# Side-chain swaps in a minibinder against an Idiomarina Sel1 repeat protein

Target, a Sel1 repeat family protein from unclassified Idiomarina (possibly one domain of it): MSRNDINQWQTDLLARVDSLIATLQQQPALTVESVDDKRPDQRPSVAKRAKYHYVKAAECYQDTPFRAAKHFRRAAMLGHSKSMRFLGQMYQTGEHLPQSDFHAFAWILLASKAGDSQASDMLDALKQRLTTVLIIAAARLAAERFEQMCDID

Starting design, a 65-residue minibinder: MKKKSSKKELKKLFKELVKSFLKTGDPETLDKMFKIFDVAMKNDDIDEELYKELHELFDKYVIKQ

The predicted pose of the binder on its target:
Amino acid sequence: MSRNDINQWQTDLLARVDSLIATLQQQPALTVESVDDKRPDQRPSVAKRAKYHYVKAAECYQDTPFRAAKHFRRAAMLGHSKSMRFLGQMYQTGEHLPQSDFHAFAWILLASKAGDSQASDMLDALKQRLTTVLIIAAARLAAERFEQMCDID
Amino acid sequence: MKKKSSKKELKKLFKELVKSFLKTGDPETLDKMFKIFDVAMKNDDIDEELYKELHELFDKYVIKQ
Repeated sequence: MSRNDINQWQTDLLARVDSLIATLQQQPALTVESVDDKRPDQRPSVAKRAKYHYVKAAECYQDTPFRAAKHFRRAAMLGHSKSMRFLGQMYQTGEHLPQSDFHAFAWILLASKAGDSQASDMLDALKQRLTTVLIIAAARLAAERFEQMCDID
Repeated sequence: MKKKSSKKELKKLFKELVKSFLKTGDPETLDKMFKIFDVAMKNDDIDEELYKELHELFDKYVIKQ
């Protein structure tokens, strides 16, 4: 396969991936929760919505822990720092999420930047388990998520 | 057209992203894999088994390469 054929194949692949991502982002999973579906002028504050999802995660953790992880993620994306740390810990241990020091570091970095001191204590240990390339990539992922958090009304 | 179609396409495209990353090292392919992980956690159609499969591919071929 020539370099030009690889470039075309990759360009086509990335376009198909972008289209699929856009489609999946339009398929709400947790937006059927009434707290997130209200009109902007009737919608609870970001903080209240974050707490709602945190509580939902805690309520379903025992019986449906993967669904609890998705609720933790929604709370985290609404700025809830404790949920960011819990996600990071779940990835770090492999409890109810696939074990991944990469994803653990990305969430723990966000939690630490949000002021969670327990998350700050975890960073050096997680860094030691990742290559420099993966640390940089995880930091880029964290930065993208932070940008998304800043855009939430 | 349906939830099953989206799951099959997701797995197929993720495998192609892994293949592209292994051939090119292009950080954009890695960024797309990360975005897929994010979207999978937002979407009820992506169950734990599929999520685990994507992570196994990532761990085996991207982290441990």

The binder's three helices meet two regions of the target. One is a helical face running from Trp9 to Gln25, with Leu13, Val17, Leu20 and Leu24 along it. The other combines Phe66, the basic Lys70 and Arg73, and a loop around Pro98. All structures and binding outcomes here are computed, not measured. Each trial is compared with the parent sequence, meaning the best design so far.

## Trial 1: V39Y

The V39Y variant is predicted to bind better. In the binder's second helix, Tyr39 lies against target Leu24 and Gln25, as valine did. The larger ring may cover them more fully, though contacts also shift elsewhere. The swap joins the parent sequence.

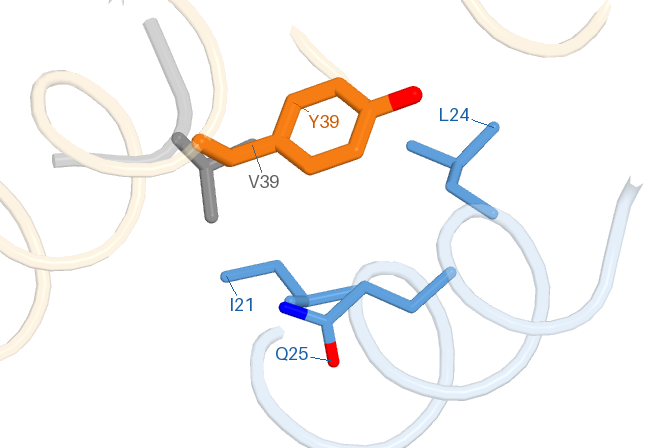
V39Y beside target Ile21, Leu24 and Gln25, with the old side chain gray, the new one orange and target residues blue. Each close-up shows one of several predicted models, with close polar atoms joined by dashes; the text goes by what most predictions agree on, which may be fewer bonds.

## Trial 2: E9L, S20L, A40F, D44N

These swaps bring a loss in predicted affinity. Binder Leu9 keeps the contact with target Leu20, while binder Leu20 trades serine's hydrogen bond to target Gln10 for wider nonpolar contact. Binder Phe40 leaves target Phe66 and Asn44 leaves Thr31, both only grazing Lys70. No single swap can be blamed.

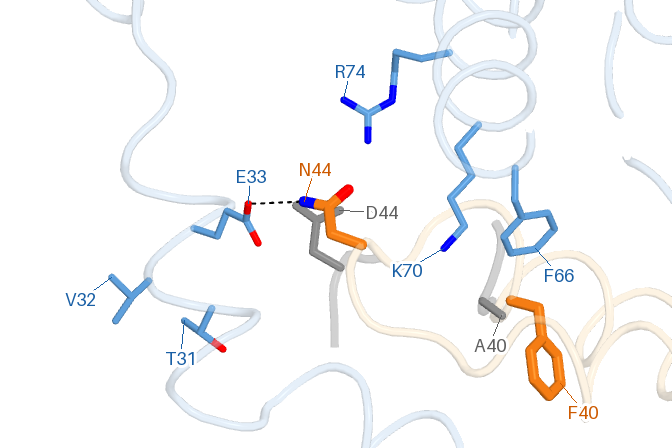
D44N and A40F near target Thr31, Phe66, Lys70 and Arg74.

## Trial 3: K3R, E48S, Y51F, F58L

This mutant is predicted to be strongly affinity-reducing. Binder Arg3 reaches target Leu30, but the third helix loses anchors. Its Ser48 drops hydrogen bonds to the target backbone at Phe66 and Arg67, Phe51 lacks the hydroxyl that could bond to the His96 backbone, and Leu58 leaves Pro98. These losses may add up.

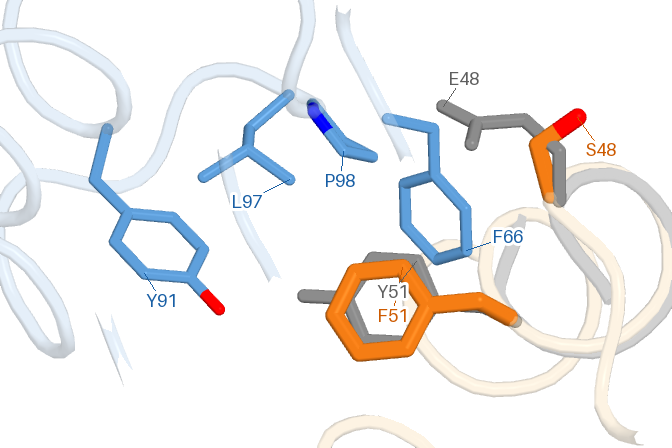
Y51F and E48S near target Phe66, Tyr91, Leu97 and Pro98, with the old binder laid onto the new pose.

## Trial 4: S20M, E28R, T29N, H55M

With these swaps, the modelled interface binds better. Binder Met20 rests against target Trp9 and Gln10, Asn29 gains a hydrogen bond to Gln10, and Arg28 keeps the Leu14 contact. Binder Met55 stays against the target's His96–Pro98 loop, without histidine's backbone hydrogen bond. Flexible methionines may fit these surfaces well, but the credit belongs to the group. All four swaps carry forward.

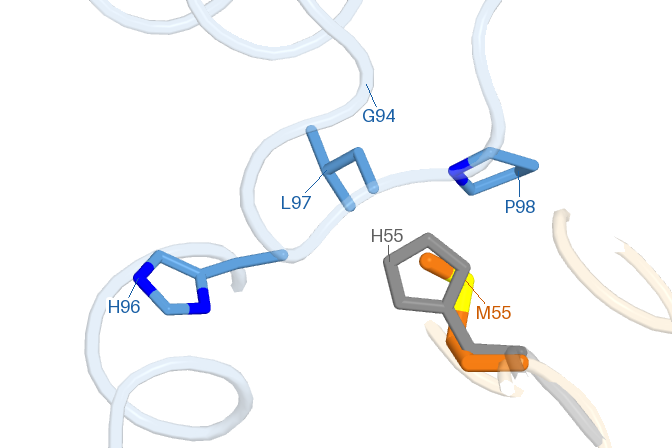
H55M beside target Gly94, His96, Leu97 and Pro98.

## Trial 5: L13M, N29H, M41W, I46F

Predicted affinity falls sharply. Binder Met13 keeps leucine's partners and Phe46 remains marginal, but His29 loses the hydrogen bond to target Gln10. Binder Trp41 gives up target Phe66 and picks up Lys70. Its rigid ring may fit poorly where methionine could bend, although this trial does not isolate it.

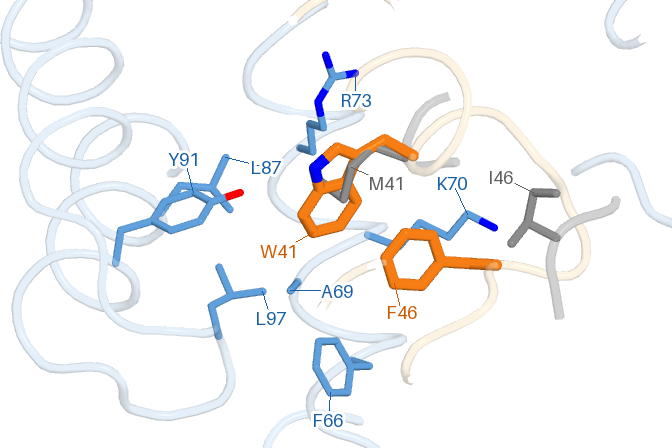
M41W and I46F near target Phe66, Ala69, Lys70, Arg73 and Leu97.

## Trial 6: F58Y

F58Y is classed as affinity-neutral in the prediction. In the binder's third helix, Tyr58 keeps the contact with target Pro98 and adds a hydrogen bond to the Gln99 backbone. An exposed bond may do little more than replace one to water. The parent keeps Phe58.

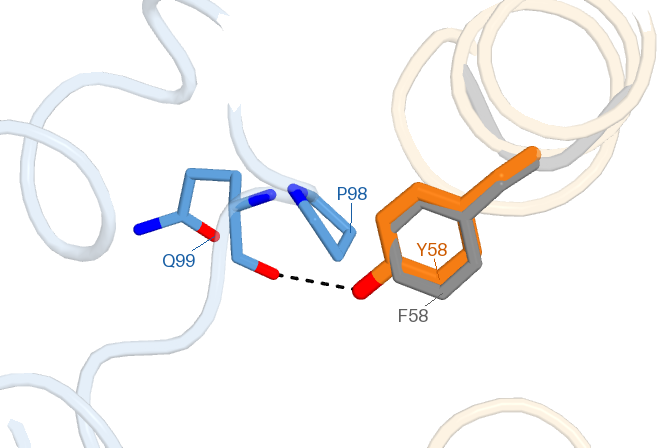
F58Y beside target Pro98 and Gln99.

## Trial 7: T24E, K32R, D38E, D44E

This variant is expected to bind far worse. Binder Glu24 and Arg32 preserve the links to target Gln10 and Asp18, and Glu38 gains a salt bridge to Arg73. In the binder's loop, however, Glu44 loses aspartate's bridges to target Lys70 and Arg74. Keeping a charge does not guarantee keeping its geometry, though other contacts also disappear and the cause is uncertain.

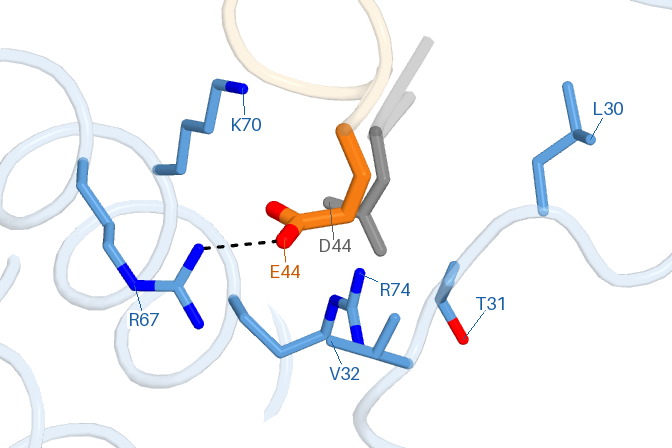
D44E near target Leu30, Thr31, Val32, Lys70 and Arg74.

## Trial 8: L17Y, R28W, F37V, Y51N

The result is a large predicted loss, and the binder cannot be placed reliably. In the parent, binder Leu17 and Arg28 meet the target's Leu13–Val17 stretch, while Phe37 meets Pro98 and Tyr51 meets Phe66. Adding bulk in one region while removing rings from the other could disrupt both, but there are no dependable new contacts to confirm this.

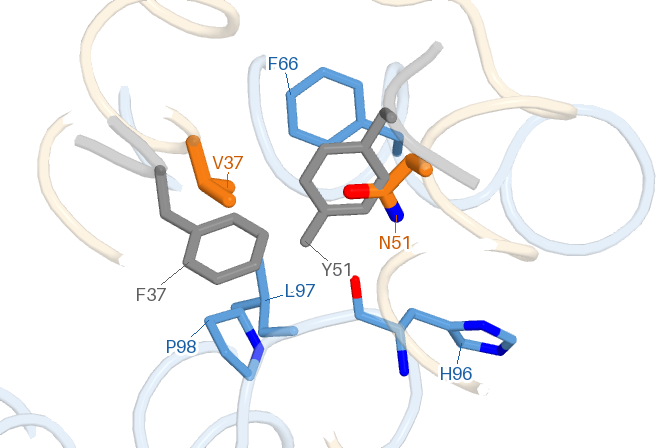
Y51N and F37V near target Phe66, His96, Leu97 and Pro98, with the variant laid onto the earlier design's pose.

## Trial 9: K3G, S6H, E16A, D45E

The prediction rates this mutant affinity-neutral. Binder positions 3, 6 and 45 are peripheral, although His6 now meets target Leu24. Binder Ala16 still touches target Leu13 but gives up a hydrogen bond to Trp9 and a salt bridge to Arg16. Those links appear dispensable, unless the other swaps compensate. The parent is unchanged.

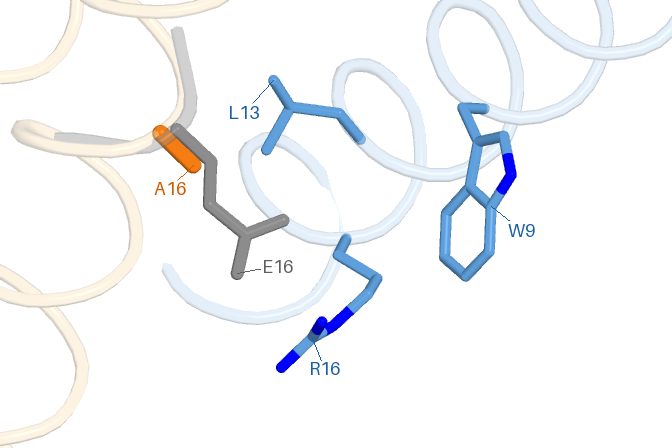
E16A beside target Trp9, Leu13 and Arg16.

## Trial 10: S6D, A40L, E48Y, F58W

The computed interface binds no differently. Binder Asp6 gains a hydrogen bond to target Gln27, Leu40 leaves Phe66, and Trp58 moves from Pro98 to Phe102. Binder Tyr48 exchanges a backbone hydrogen bond for contact spanning target Phe66, Leu97 and Pro98. Gains and losses may cancel, and nothing carries forward.

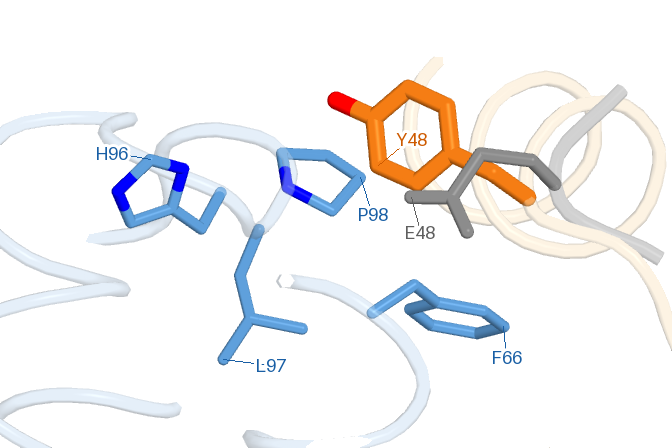
E48Y near target Phe66, His96, Leu97 and Pro98, with the old binder laid onto the new pose.

## Trial 11: E16F, T24Q, K35Y, Y51L

Predicted affinity drops steeply. Binder Phe16 and Tyr35 spread along the target helix, but lose salt bridges to Arg16 and Asp18. Binder Gln24 lets go of target Gln10, and Leu51 loses the bond to the His96 backbone. The pose shifts and the binder's first helix loses contact with target Leu20, suggesting that the added rings come at the expense of the overall fit.

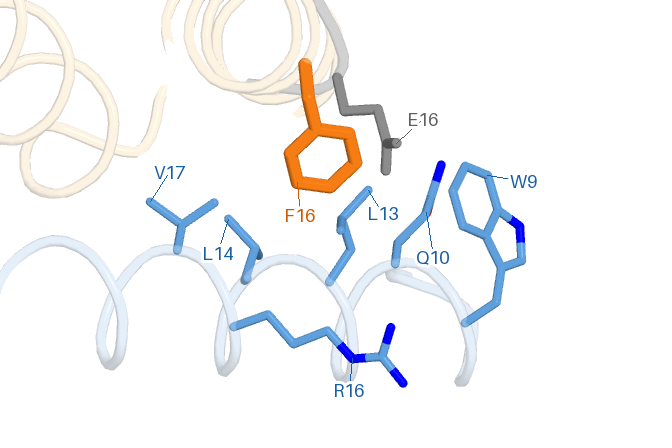
E16F beside target Trp9, Gln10, Leu13, Leu14, Arg16 and Val17.

## Trial 12: K42A

K42A is predicted to be affinity-neutral. Binder Lys42 sits near the like charge of target Arg73. Alanine removes that pairing and the side-chain contact, while its backbone bonds to target Arg74. The repulsion was perhaps weak, or its relief is offset. Lys42 stays.

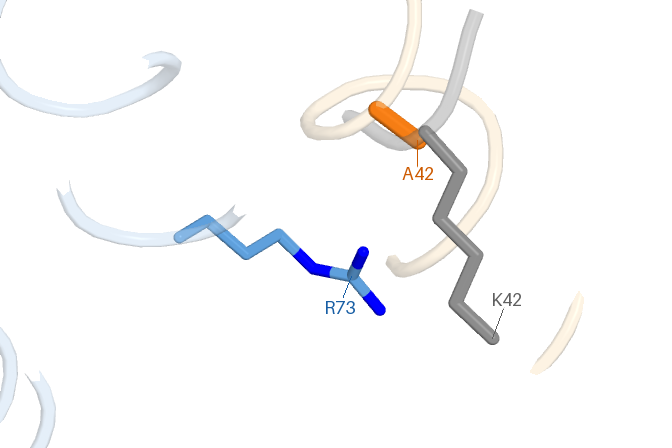
K42A beside target Arg73.

## Trial 13: F58P

The F58P variant is predicted to bind worse. Binder position 58 loses target Pro98 and makes no lasting contact. Proline may also distort the third helix, which would fit binder Glu48 losing its hold on target Thr64 and the Phe66 backbone.

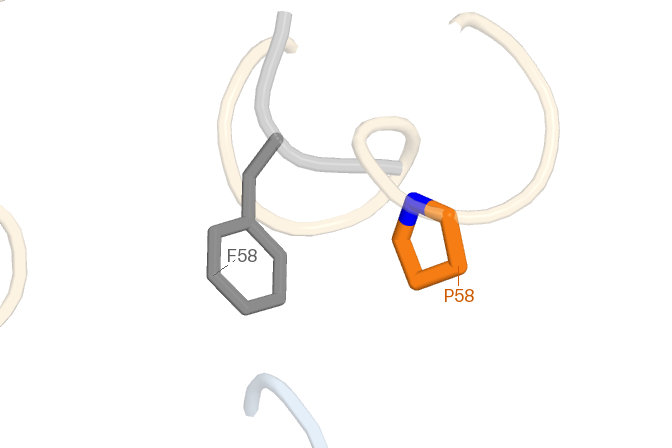
F58P, with the old binder laid onto the new pose and no target residue close enough to be drawn.

## Trial 14: E9L, L10W, I36Y, Y39H

These swaps give a large predicted loss and no trustworthy binding geometry. In the parent, binder Glu9 and Leu10 meet target Leu20, Ile36 meets Val17, and Tyr39 covers Leu24 and Gln25. Large rings at 10 and 36 may crowd this face, but the individual effects are unresolved.

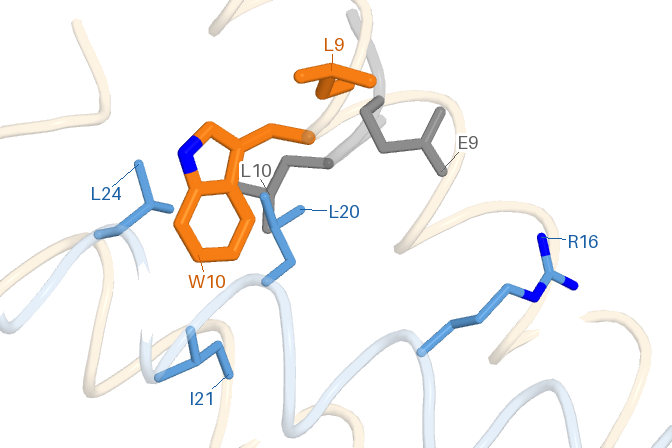
E9L and L10W near target Arg16, Leu20, Ile21 and Leu24, with the variant laid onto the earlier design's pose.

## Trial 15: K2S, K3V, E16Q, F58Y

This mutant comes out as affinity-reducing in the model. Binder Ser2 and Val3 make no stable target contact, and Tyr58 again bonds to the target's Gln99 backbone. Binder Gln16 loses the links to target Trp9 and Arg16. Because Ala16 lost them without a predicted penalty and F58Y alone was neutral, the contacts do not clearly explain this result.

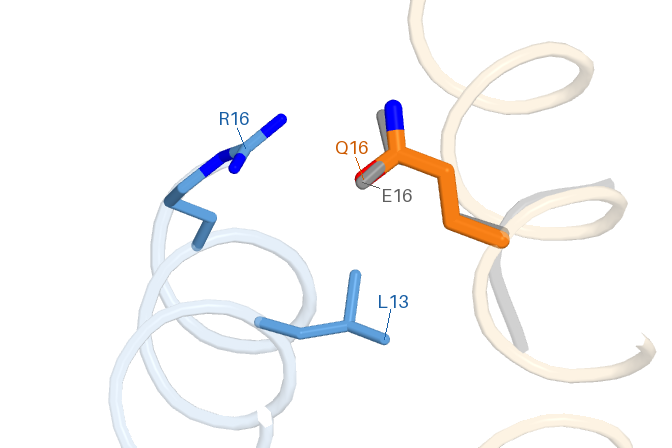
E16Q beside target Leu13 and Arg16, with the old binder laid onto the new pose.

## Trial 16: M41E

With M41E, the interface is expected to bind far worse. Met41, in the binder's second helix, nestles among target Phe66, Ala69, Arg73 and Leu97. Glutamate gains salt bridges to target Arg73 and Arg145 and a hydrogen bond to Tyr91, but abandons the nonpolar partners. The new bonds probably cannot repay the lost packing and the cost of stripping water from a charge.

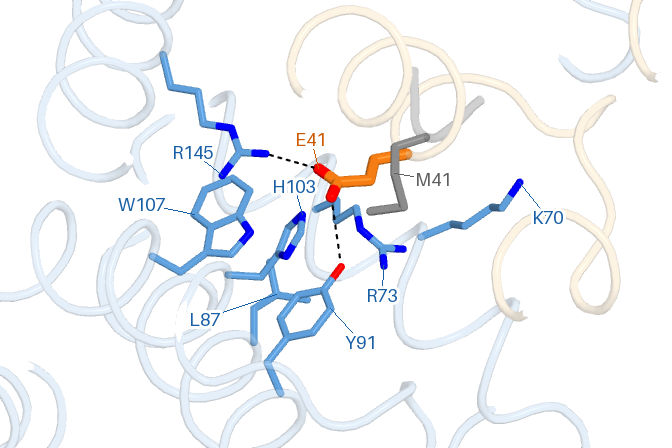
M41E near target Lys70, Arg73, Tyr91 and Arg145.

## Trial 17: L10F, L17V, F34L, M41S

Predicted affinity suffers a large loss, with no dependable model of the complex. Binder positions 10 and 17 previously met target Leu20, Leu13 and Val17, and Phe34 met Pro98, Ser100 and His103. Binder Ser41 is probably too short to fill methionine's pocket, but any of the swaps could contribute.

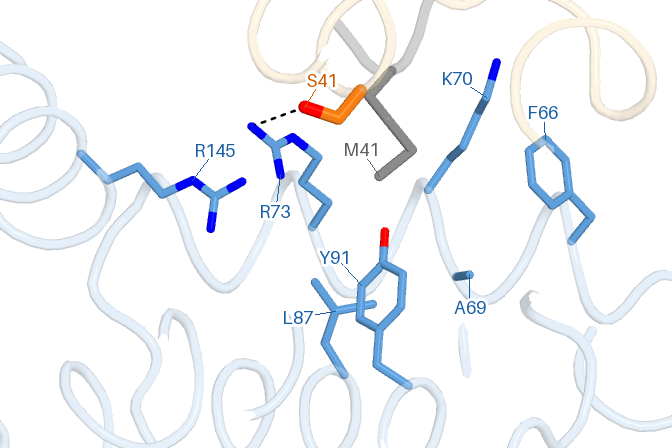
M41S near target Phe66, Ala69, Lys70, Arg73 and Tyr91.

## Trial 18: E48D

E48D is classed as neutral for predicted affinity. The shorter binder Asp48 only skims target Thr64 and Phe66 and loses the hydrogen bond to the Phe66 backbone. That bond therefore seems to contribute little. The parent keeps Glu48.

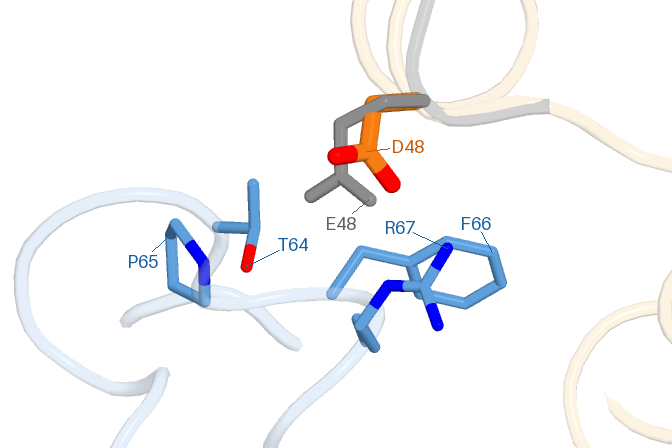
E48D beside target Thr64, Pro65, Phe66 and Arg67.

## What this target wants from a binder

The best design comes from trial 4 and carries V39Y, S20M, E28R, T29N and H55M. It is predicted to bind better than the starting design, with a confidently modelled interface.

Final sequence: MKKKSSKKELKKLFKELVKMFLKTGDPRNLDKMFKIFDYAMKNDDIDEELYKELMELFDKYVIKQ

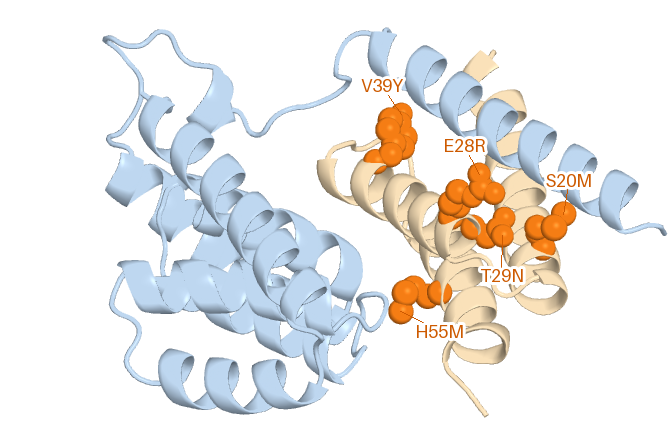
The whole final complex, with the target pale blue, the binder pale orange and side chains that differ from the start as orange spheres.

Along the target's Trp9–Gln25 helix, the predictions favor aliphatic side chains at binder positions 10, 13, 17 and 36, and tyrosine over valine at 39. Binder Met20, Arg28 and Asn29 are favored as a group with Met55. Polar partners complete this face, with binder Thr24, Asp26 and Asn29 bonding to target Gln10, and Lys32 and Lys35 pairing with Asp18.

In the other region, the clearest preference is for flexible, nonpolar Met41 in the pocket between target Phe66 and Leu97. The predictions also favor keeping binder Tyr51 against target Phe66, Asp44 near Lys70 and Arg74, and rings at 34, 37 and 58 around Pro98. Support for 34, 37, 44 and 51 comes only from combined swaps. Binder positions 42 and 48 look more forgiving.

The predictions argue against glutamate at 41, proline at 58 and, less certainly, several bulky swaps along the target helix at once. An extra hydrogen bond or salt bridge is not enough to raise predicted affinity, especially when it displaces nonpolar packing.